# Mutational analysis of a minibinder against a RelE/ParE family toxin

The target is a type II toxin-antitoxin system toxin of the RelE/ParE family, from Bacteroidota; the sequence used may be one domain of it. The binder is an 88-residue helical minibinder. All structures and effects reported here come from computation on modelled interfaces, not from experiment.

Target sequence: MNVKFIREVIYYEDYYLNFFNAQKEDVKKKFNWTLQLISTQDRIPEKFFKHITGSEGIFEVRVEVGSDIFRVFSFFDKGNLVVLVNGFQKKPY

Starting binder sequence: MLTKKEKDRDLKYAFLELAHYMDKNGLSQEEQEDLMDALVDIVKAGGFEVLKKLNYSKKKIKKMESFLEKFKKAIENGELEYLEKYVR

The site on the target is a greasy strand surface with a charged rim. Phe73, Phe75, Val83, Val85 and Phe88 supply much of the surface, Tyr12 and Tyr15 lie along one side, and a loop from Ile52 to Gly57 borders another. Glu56, Arg71, Asp77, Lys90 and Lys91 provide the charge. The starting binder covers this site with helices 1, 2 and 5. In helix 1, Leu16 sits over target Tyr12, Phe75 and Val85, while Lys4 pairs with target Glu56. In helix 2, Met36 and Val40 meet the phenylalanines, and Glu33 and Asp37 pair with target Arg71. In helix 5, Tyr86 covers target Ile10, Tyr12 and Val83. Each mutant below is compared with the parent, the best design at that point.

## 1. Serine in place of Tyr82 and tyrosine in place of Lys85

The double mutant probably binds much less strongly, by prediction, and the parent is kept. Both positions are in helix 5, at the margin of the interface: in the parent, Tyr82 only grazes target Tyr12 and Lys85 only grazes target Leu81. The model gives no reliable placement for the variant, so the contacts do not explain the size of the loss, and the two mutations cannot be told apart.

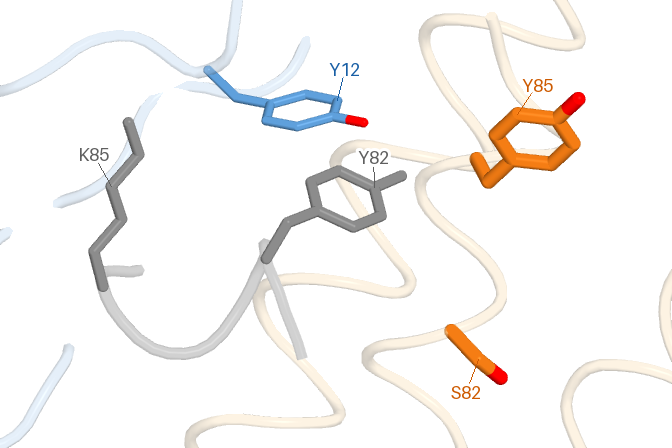
Close-up of serine in place of Tyr82 and tyrosine in place of Lys85, laid onto the parent's pose, with old side chains in gray, new ones in orange and target Tyr12 in blue. These views use one predicted model apiece and draw its polar contacts as dashes; the discussion ignores those that don't recur across predictions.

## 2. Lysine in place of Leu16

Looking at lysine in place of Leu16, the predicted binding verdict is strongly unfavorable, and the parent stands. Leu16 lies mid-helix 1, against target Tyr12, Phe75 and Val85, and its backbone hydrogen-bonds to Tyr12. Lys16 still touches Tyr12 and Phe75 but loses Val85 and the backbone bond, and binder Tyr86 lets go of target Ile10 and Tyr12. A likely reason is that a charged side chain is poorly suited to a greasy surface.

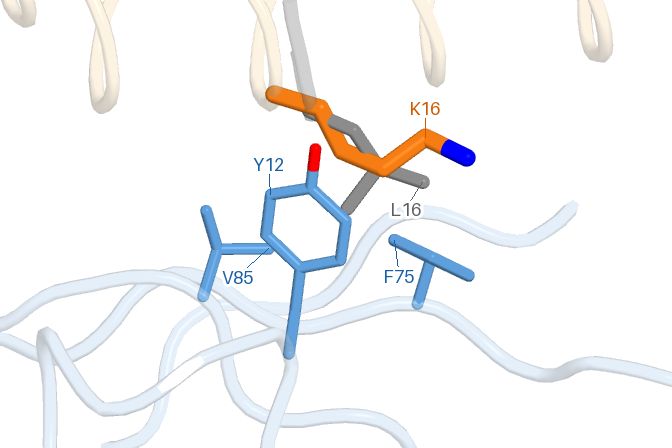
Close-up of lysine in place of Leu16, with target Tyr12, Phe75 and Val85.

## 3. Phenylalanine in place of Met36

Scoring phenylalanine in place of Met36 suggests poorer predicted binding to the target, so the parent is unchanged. Met36, in helix 2, touches target Phe73, Asn86 and Phe88. Phe36 touches the same three residues, and binder Lys44 even gains contact with target Thr53. The contact list therefore does not account for the loss; the stiffer aromatic ring may simply fit less well than flexible methionine.

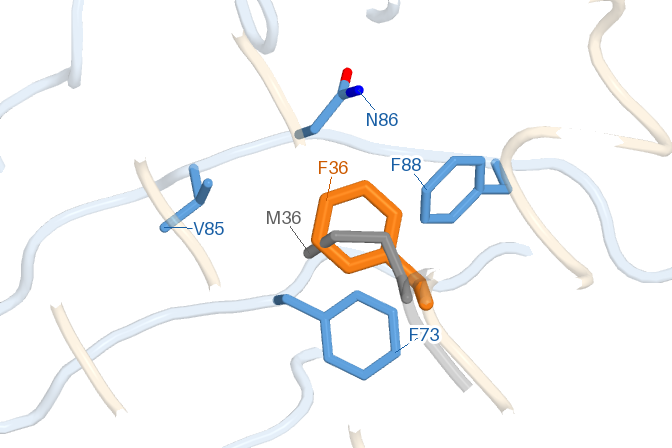
Close-up of phenylalanine in place of Met36, with target Phe73, Val85, Asn86 and Phe88.

## 4. Histidine in place of Asp37 and arginine in place of Lys44

This double mutant probably binds far less strongly, according to the model, and is not carried forward. In the parent's helix 2, Asp37 forms a salt bridge with target Arg71, and Lys44 lies against target Ile52. The variant has no dependable modelled placement, so its new contacts cannot be read. Losing the negative charge opposite Arg71 is a plausible cause, since arginine keeps the charge of Lys44, but the mutations were not separated.

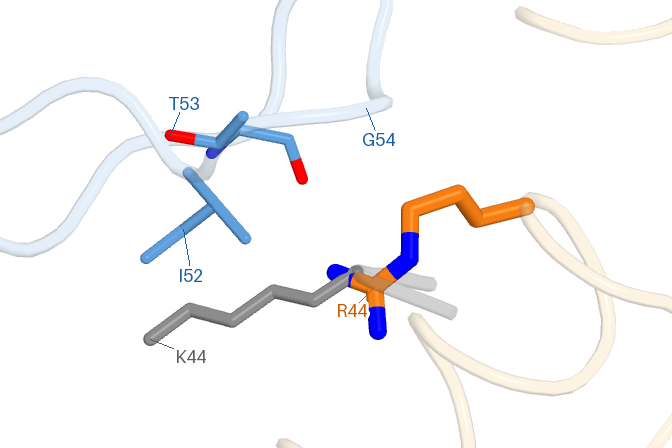
Close-up of arginine in place of Lys44, laid onto the parent's pose, with target Ile52, Thr53 and Gly54.

## 5. Glutamine in place of Leu16

Looking at glutamine in place of Leu16, the predicted verdict is again strongly unfavorable, and the parent remains. The position is the one over target Tyr12, Phe75 and Val85. Glutamine is uncharged, unlike the lysine tried earlier, yet the predicted loss is also large. The variant's placement is too uncertain to list contacts, but both results fit the idea that a polar side chain is a poor substitute for leucine here.

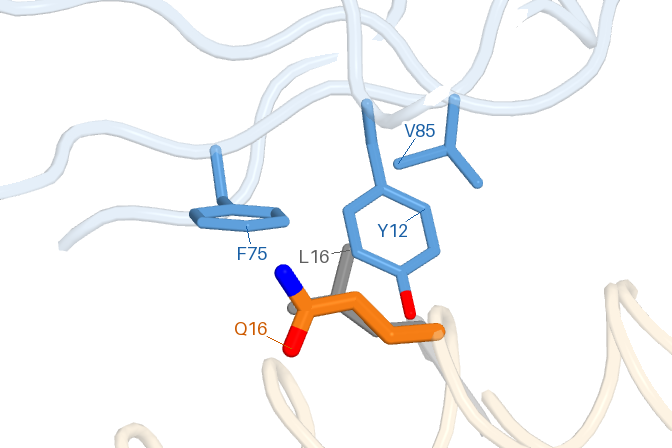
Close-up of glutamine in place of Leu16, with target Tyr12, Phe75 and Val85.

## 6. Methionine in place of Tyr86

Scoring methionine in place of Tyr86 suggests much poorer predicted binding, and the parent is retained. Tyr86, in helix 5, covers target Ile10, Tyr12 and Val83; Met86 keeps only Tyr12. The backbone hydrogen bond from binder Leu16 to target Tyr12 also disappears. New contacts elsewhere, including binder Leu11 with target Ser55, do not appear to compensate. The loss of the broad aromatic side chain probably leaves this edge less well covered.

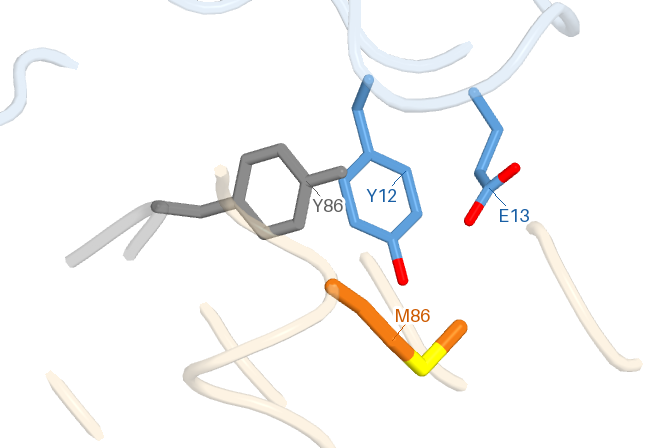
Close-up of methionine in place of Tyr86, with the old binder laid onto the new pose and target Tyr12 and Glu13 shown.

## 7. Glutamate in place of Asp8

The glutamate variant probably binds more strongly, by prediction, and becomes the new parent. Asp8, in helix 1, lies against target Glu56, where two negative charges sit close together. Glu8 has the same charge but is longer. Its side chain hydrogen-bonds to the backbone of target Glu56 and Gly57 and also touches Ser55. Those added bonds may outweigh the awkward pairing of like charges.

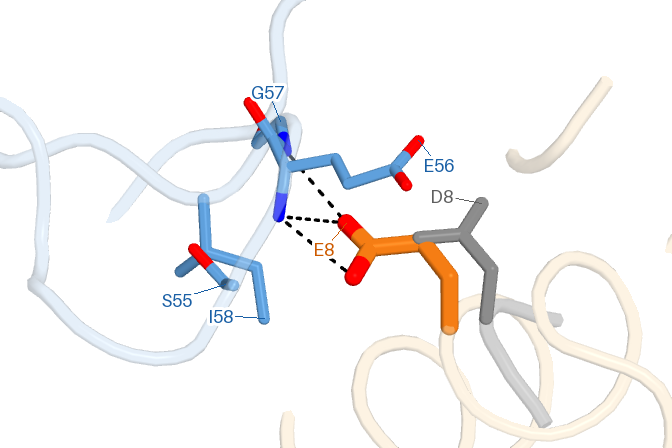
Close-up of glutamate in place of Asp8, with target Ser55, Glu56, Gly57 and Ile58.

## 8. Isoleucine in place of Val40

Looking at isoleucine in place of Val40, the predicted verdict is strongly unfavorable, so the parent, now carrying Glu8, stays. Val40 sits in helix 2 against target Ile52 and Phe73. Isoleucine is equally greasy and only slightly larger, which makes the size of the loss notable. The model does not settle on a placement, so the contacts offer no explanation; limited room for extra bulk is one possibility.

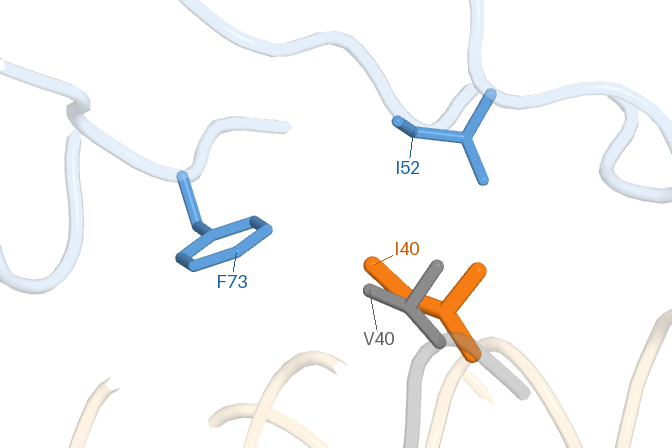
Close-up of isoleucine in place of Val40, with target Ile52 and Phe73.

## 9. Arginine in place of Glu8 and valine in place of Leu11

Scoring this double mutant suggests much poorer predicted binding, and the parent is kept. Both positions are in helix 1, facing the target's 52–57 loop and Ile58. Arg8 makes no lasting contact, despite its charge being opposite to that of target Glu56, and the backbone hydrogen bonds of Glu8 are gone. Val11 rests against Ile58, but binder Lys4, Lys12 and Phe15 each lose a contact. The lost hydrogen bonds probably contribute, though the share of each mutation is unknown.

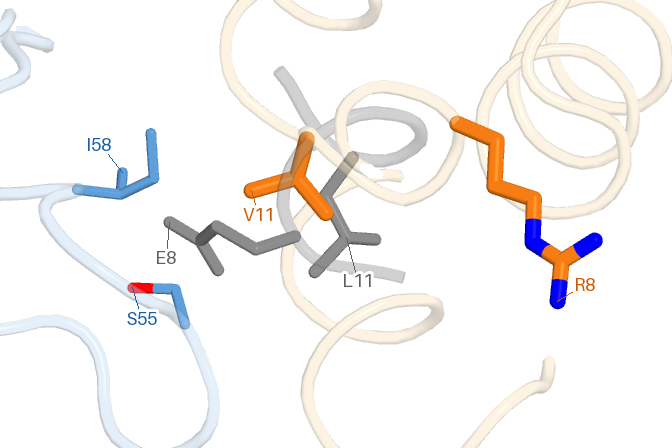
Close-up of arginine in place of Glu8 and valine in place of Leu11, with the old binder laid onto the new pose and target Ser55 and Ile58 shown.

## 10. Histidine in place of Leu11 and isoleucine in place of Phe15

The double mutant probably binds far less strongly, in the model's estimate, and the parent stands. Leu11 only skims target Gly54 and Ile58, whereas His11 touches Ser55, Glu56 and Ile58 and hydrogen-bonds to the backbone of Glu56. Ile15 keeps Ile58 and Phe73 but exchanges Phe75 for Val85. Meanwhile binder Lys4 loses its salt bridge with target Glu56, and Glu8 loses its hydrogen bond there. These losses may outweigh the gains, but the two mutations remain entangled.

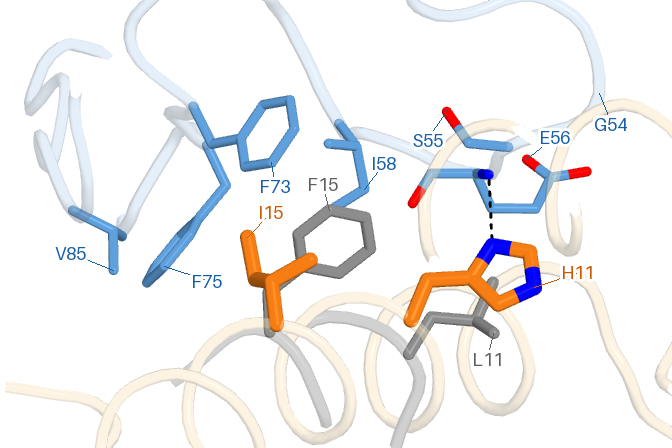
Close-up of histidine in place of Leu11 and isoleucine in place of Phe15, with target Gly54, Ser55, Glu56, Ile58, Phe73, Phe75 and Val85.

## 11. Valine in place of Lys60 and aspartate in place of Arg88

Looking at this pair, the predicted binding verdict is favorable, and both mutations enter the new parent. Position 60, in helix 4, has no lasting target contact before or after. At the chain's end, Arg88 lies against target Leu81; Asp88 instead makes a backbone hydrogen bond to target Asp77, with two negative charges close together. That repulsion should not help, so the contacts do not clearly explain the gain, and neither mutation can be credited alone.

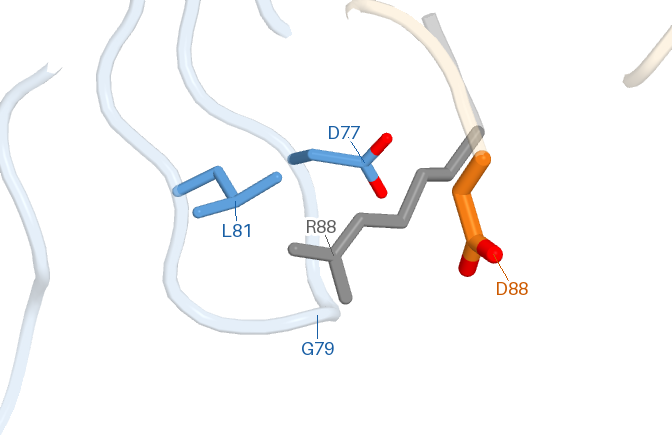
Close-up of aspartate in place of Arg88, with target Asp77, Gly79 and Leu81.

## 12. Lysine in place of Leu16, in the new parent

Scoring lysine in place of Leu16 in this background suggests much poorer predicted binding, as it did in the starting design, and the parent is unchanged. Lys16 again keeps target Tyr12 and Phe75 while losing Val85 and the backbone hydrogen bond to Tyr12. Binder Glu30 also loses its salt bridge with target Lys91. The repeat supports the inference that charge is unwelcome at this greasy spot.

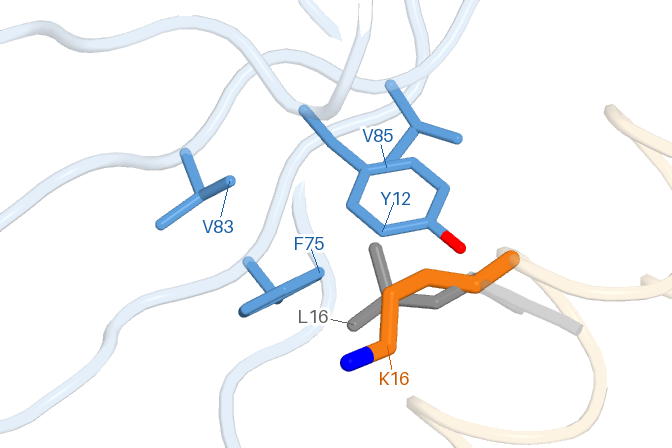
Close-up of lysine in place of Leu16 in the later parent, with target Tyr12, Phe75, Val83 and Val85.

## 13. Aspartate in place of Glu30 and alanine in place of Glu33

This double mutant probably binds less strongly, by prediction, and is set aside. Both residues are in helix 2. Asp30 preserves the salt bridge with target Lys91. Ala33 still touches target Phe88 but cannot maintain the salt bridge that Glu33 makes with target Arg71. Loss of that charge pair is the likelier cause, although the mutations were not tested separately.

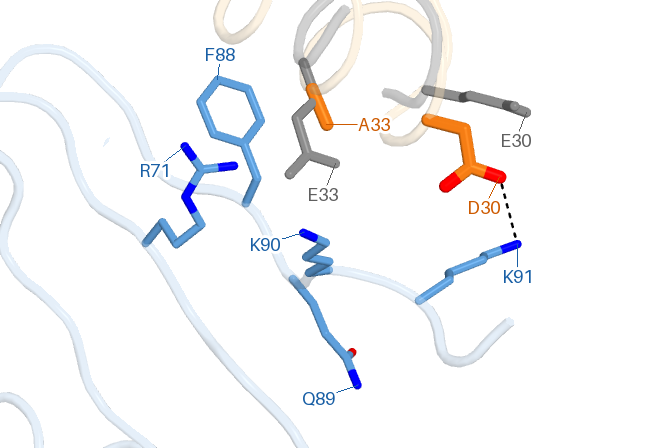
Close-up of aspartate in place of Glu30 and alanine in place of Glu33, with target Arg71, Phe88, Gln89, Lys90 and Lys91.

## 14. Histidine in place of Leu11

Looking at histidine in place of Leu11, now on its own, the predicted verdict is unfavorable, and the parent remains. In this parent Leu11 rests against target Ser55; His11 holds no lasting contact. Neighboring Glu8 also loses its hydrogen bonds to the backbone of target Glu56 and Gly57. The more polar histidine probably suits this position less well than leucine.

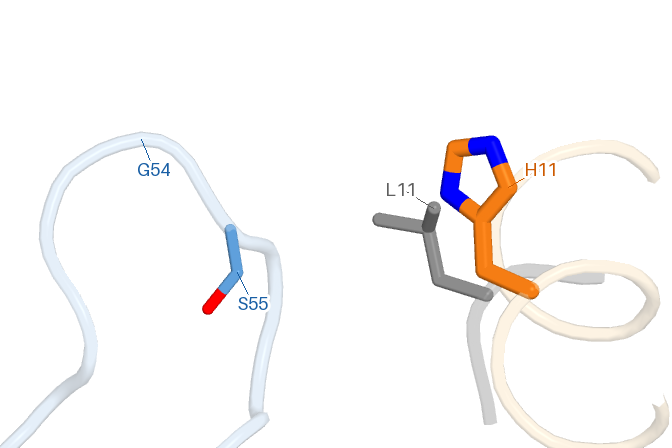
Close-up of histidine in place of Leu11, with target Gly54 and Ser55.

## 15. Alanine in place of Met36

Scoring alanine in place of Met36 suggests essentially unchanged predicted binding, and the parent is kept. Ala36 still touches target Phe73 and Phe88 but gives up Asn86, which binder Ala19 now reaches. Binder Phe15 also gains contact with target Ile52 and Phe73. These small gains may offset the shorter side chain.

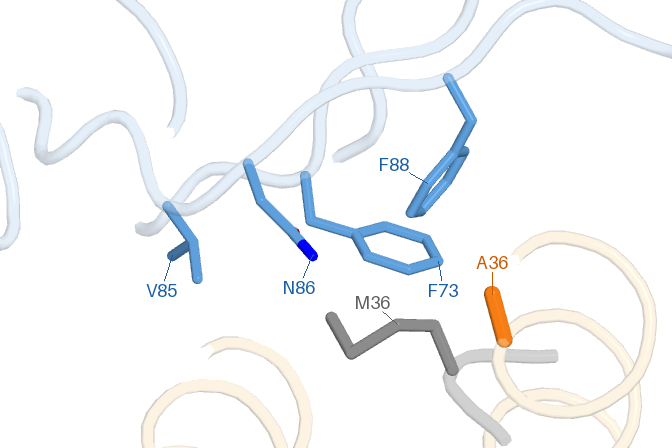
Close-up of alanine in place of Met36, with target Phe73, Val85, Asn86 and Phe88.

## 16. Tyrosine in place of Asp10

The tyrosine variant probably binds about as strongly, by prediction, and the parent stays. Position 10, in helix 1, has no lasting target contact with either residue, which fits the neutral result. A few slight contacts appear elsewhere, such as binder Lys12 with target Asp77.

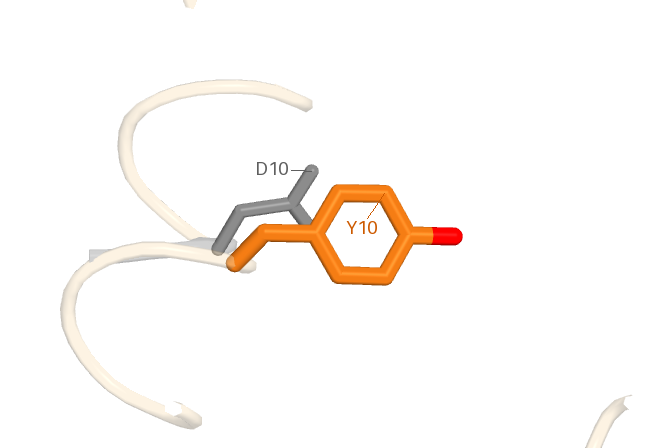
Close-up of tyrosine in place of Asp10, with no target residue close enough to be drawn.

## The best design

The best design is the parent from mutant 11. It differs from the starting binder by glutamate at position 8, valine at 60 and aspartate at 88, and is predicted to bind better than the start.

Final binder sequence: MLTKKEKERDLKYAFLELAHYMDKNGLSQEEQEDLMDALVDIVKAGGFEVLKKLNYSKKVIKKMESFLEKFKKAIENGELEYLEKYVD

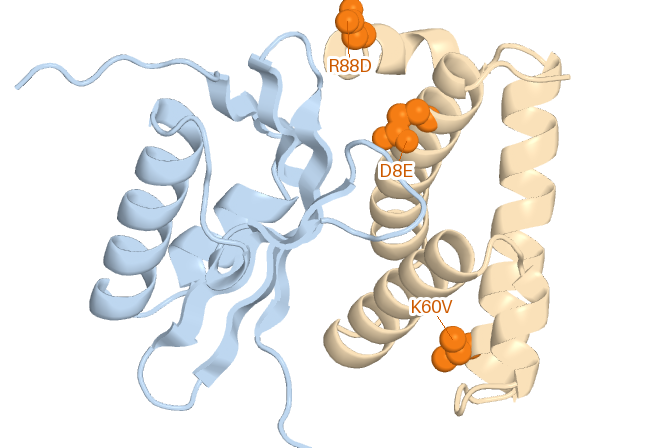
The whole final complex, with the target in pale blue, the binder in pale orange and the side chains that differ from the start as orange spheres.

## What this target wants from a binder

The predictions favor a greasy core with charges matched around it. Position 16 carries much of the interface: leucine suits target Tyr12, Phe75 and Val85, while lysine and glutamine are both heavily penalized. Position 86 favors tyrosine over methionine, and position 40 favors valine over even slightly larger isoleucine. Position 36 is more tolerant, accepting alanine about as well as methionine but not phenylalanine.

Near the 52–57 loop, the predictions favor glutamate at position 8, long enough to hydrogen-bond to the target's backbone, and leucine rather than histidine at position 11. Acidic residues at 33 and 37 are well matched to target Arg71, though the mutants that removed them each carried a second mutation. The gain with Val60 and Asp88 likewise belongs to the pair and lacks a clear explanation. What to avoid, on these predictions, is polar or charged groups over the greasy center, lost charge pairs at the rim, and the assumption that a new contact makes up for those it displaces.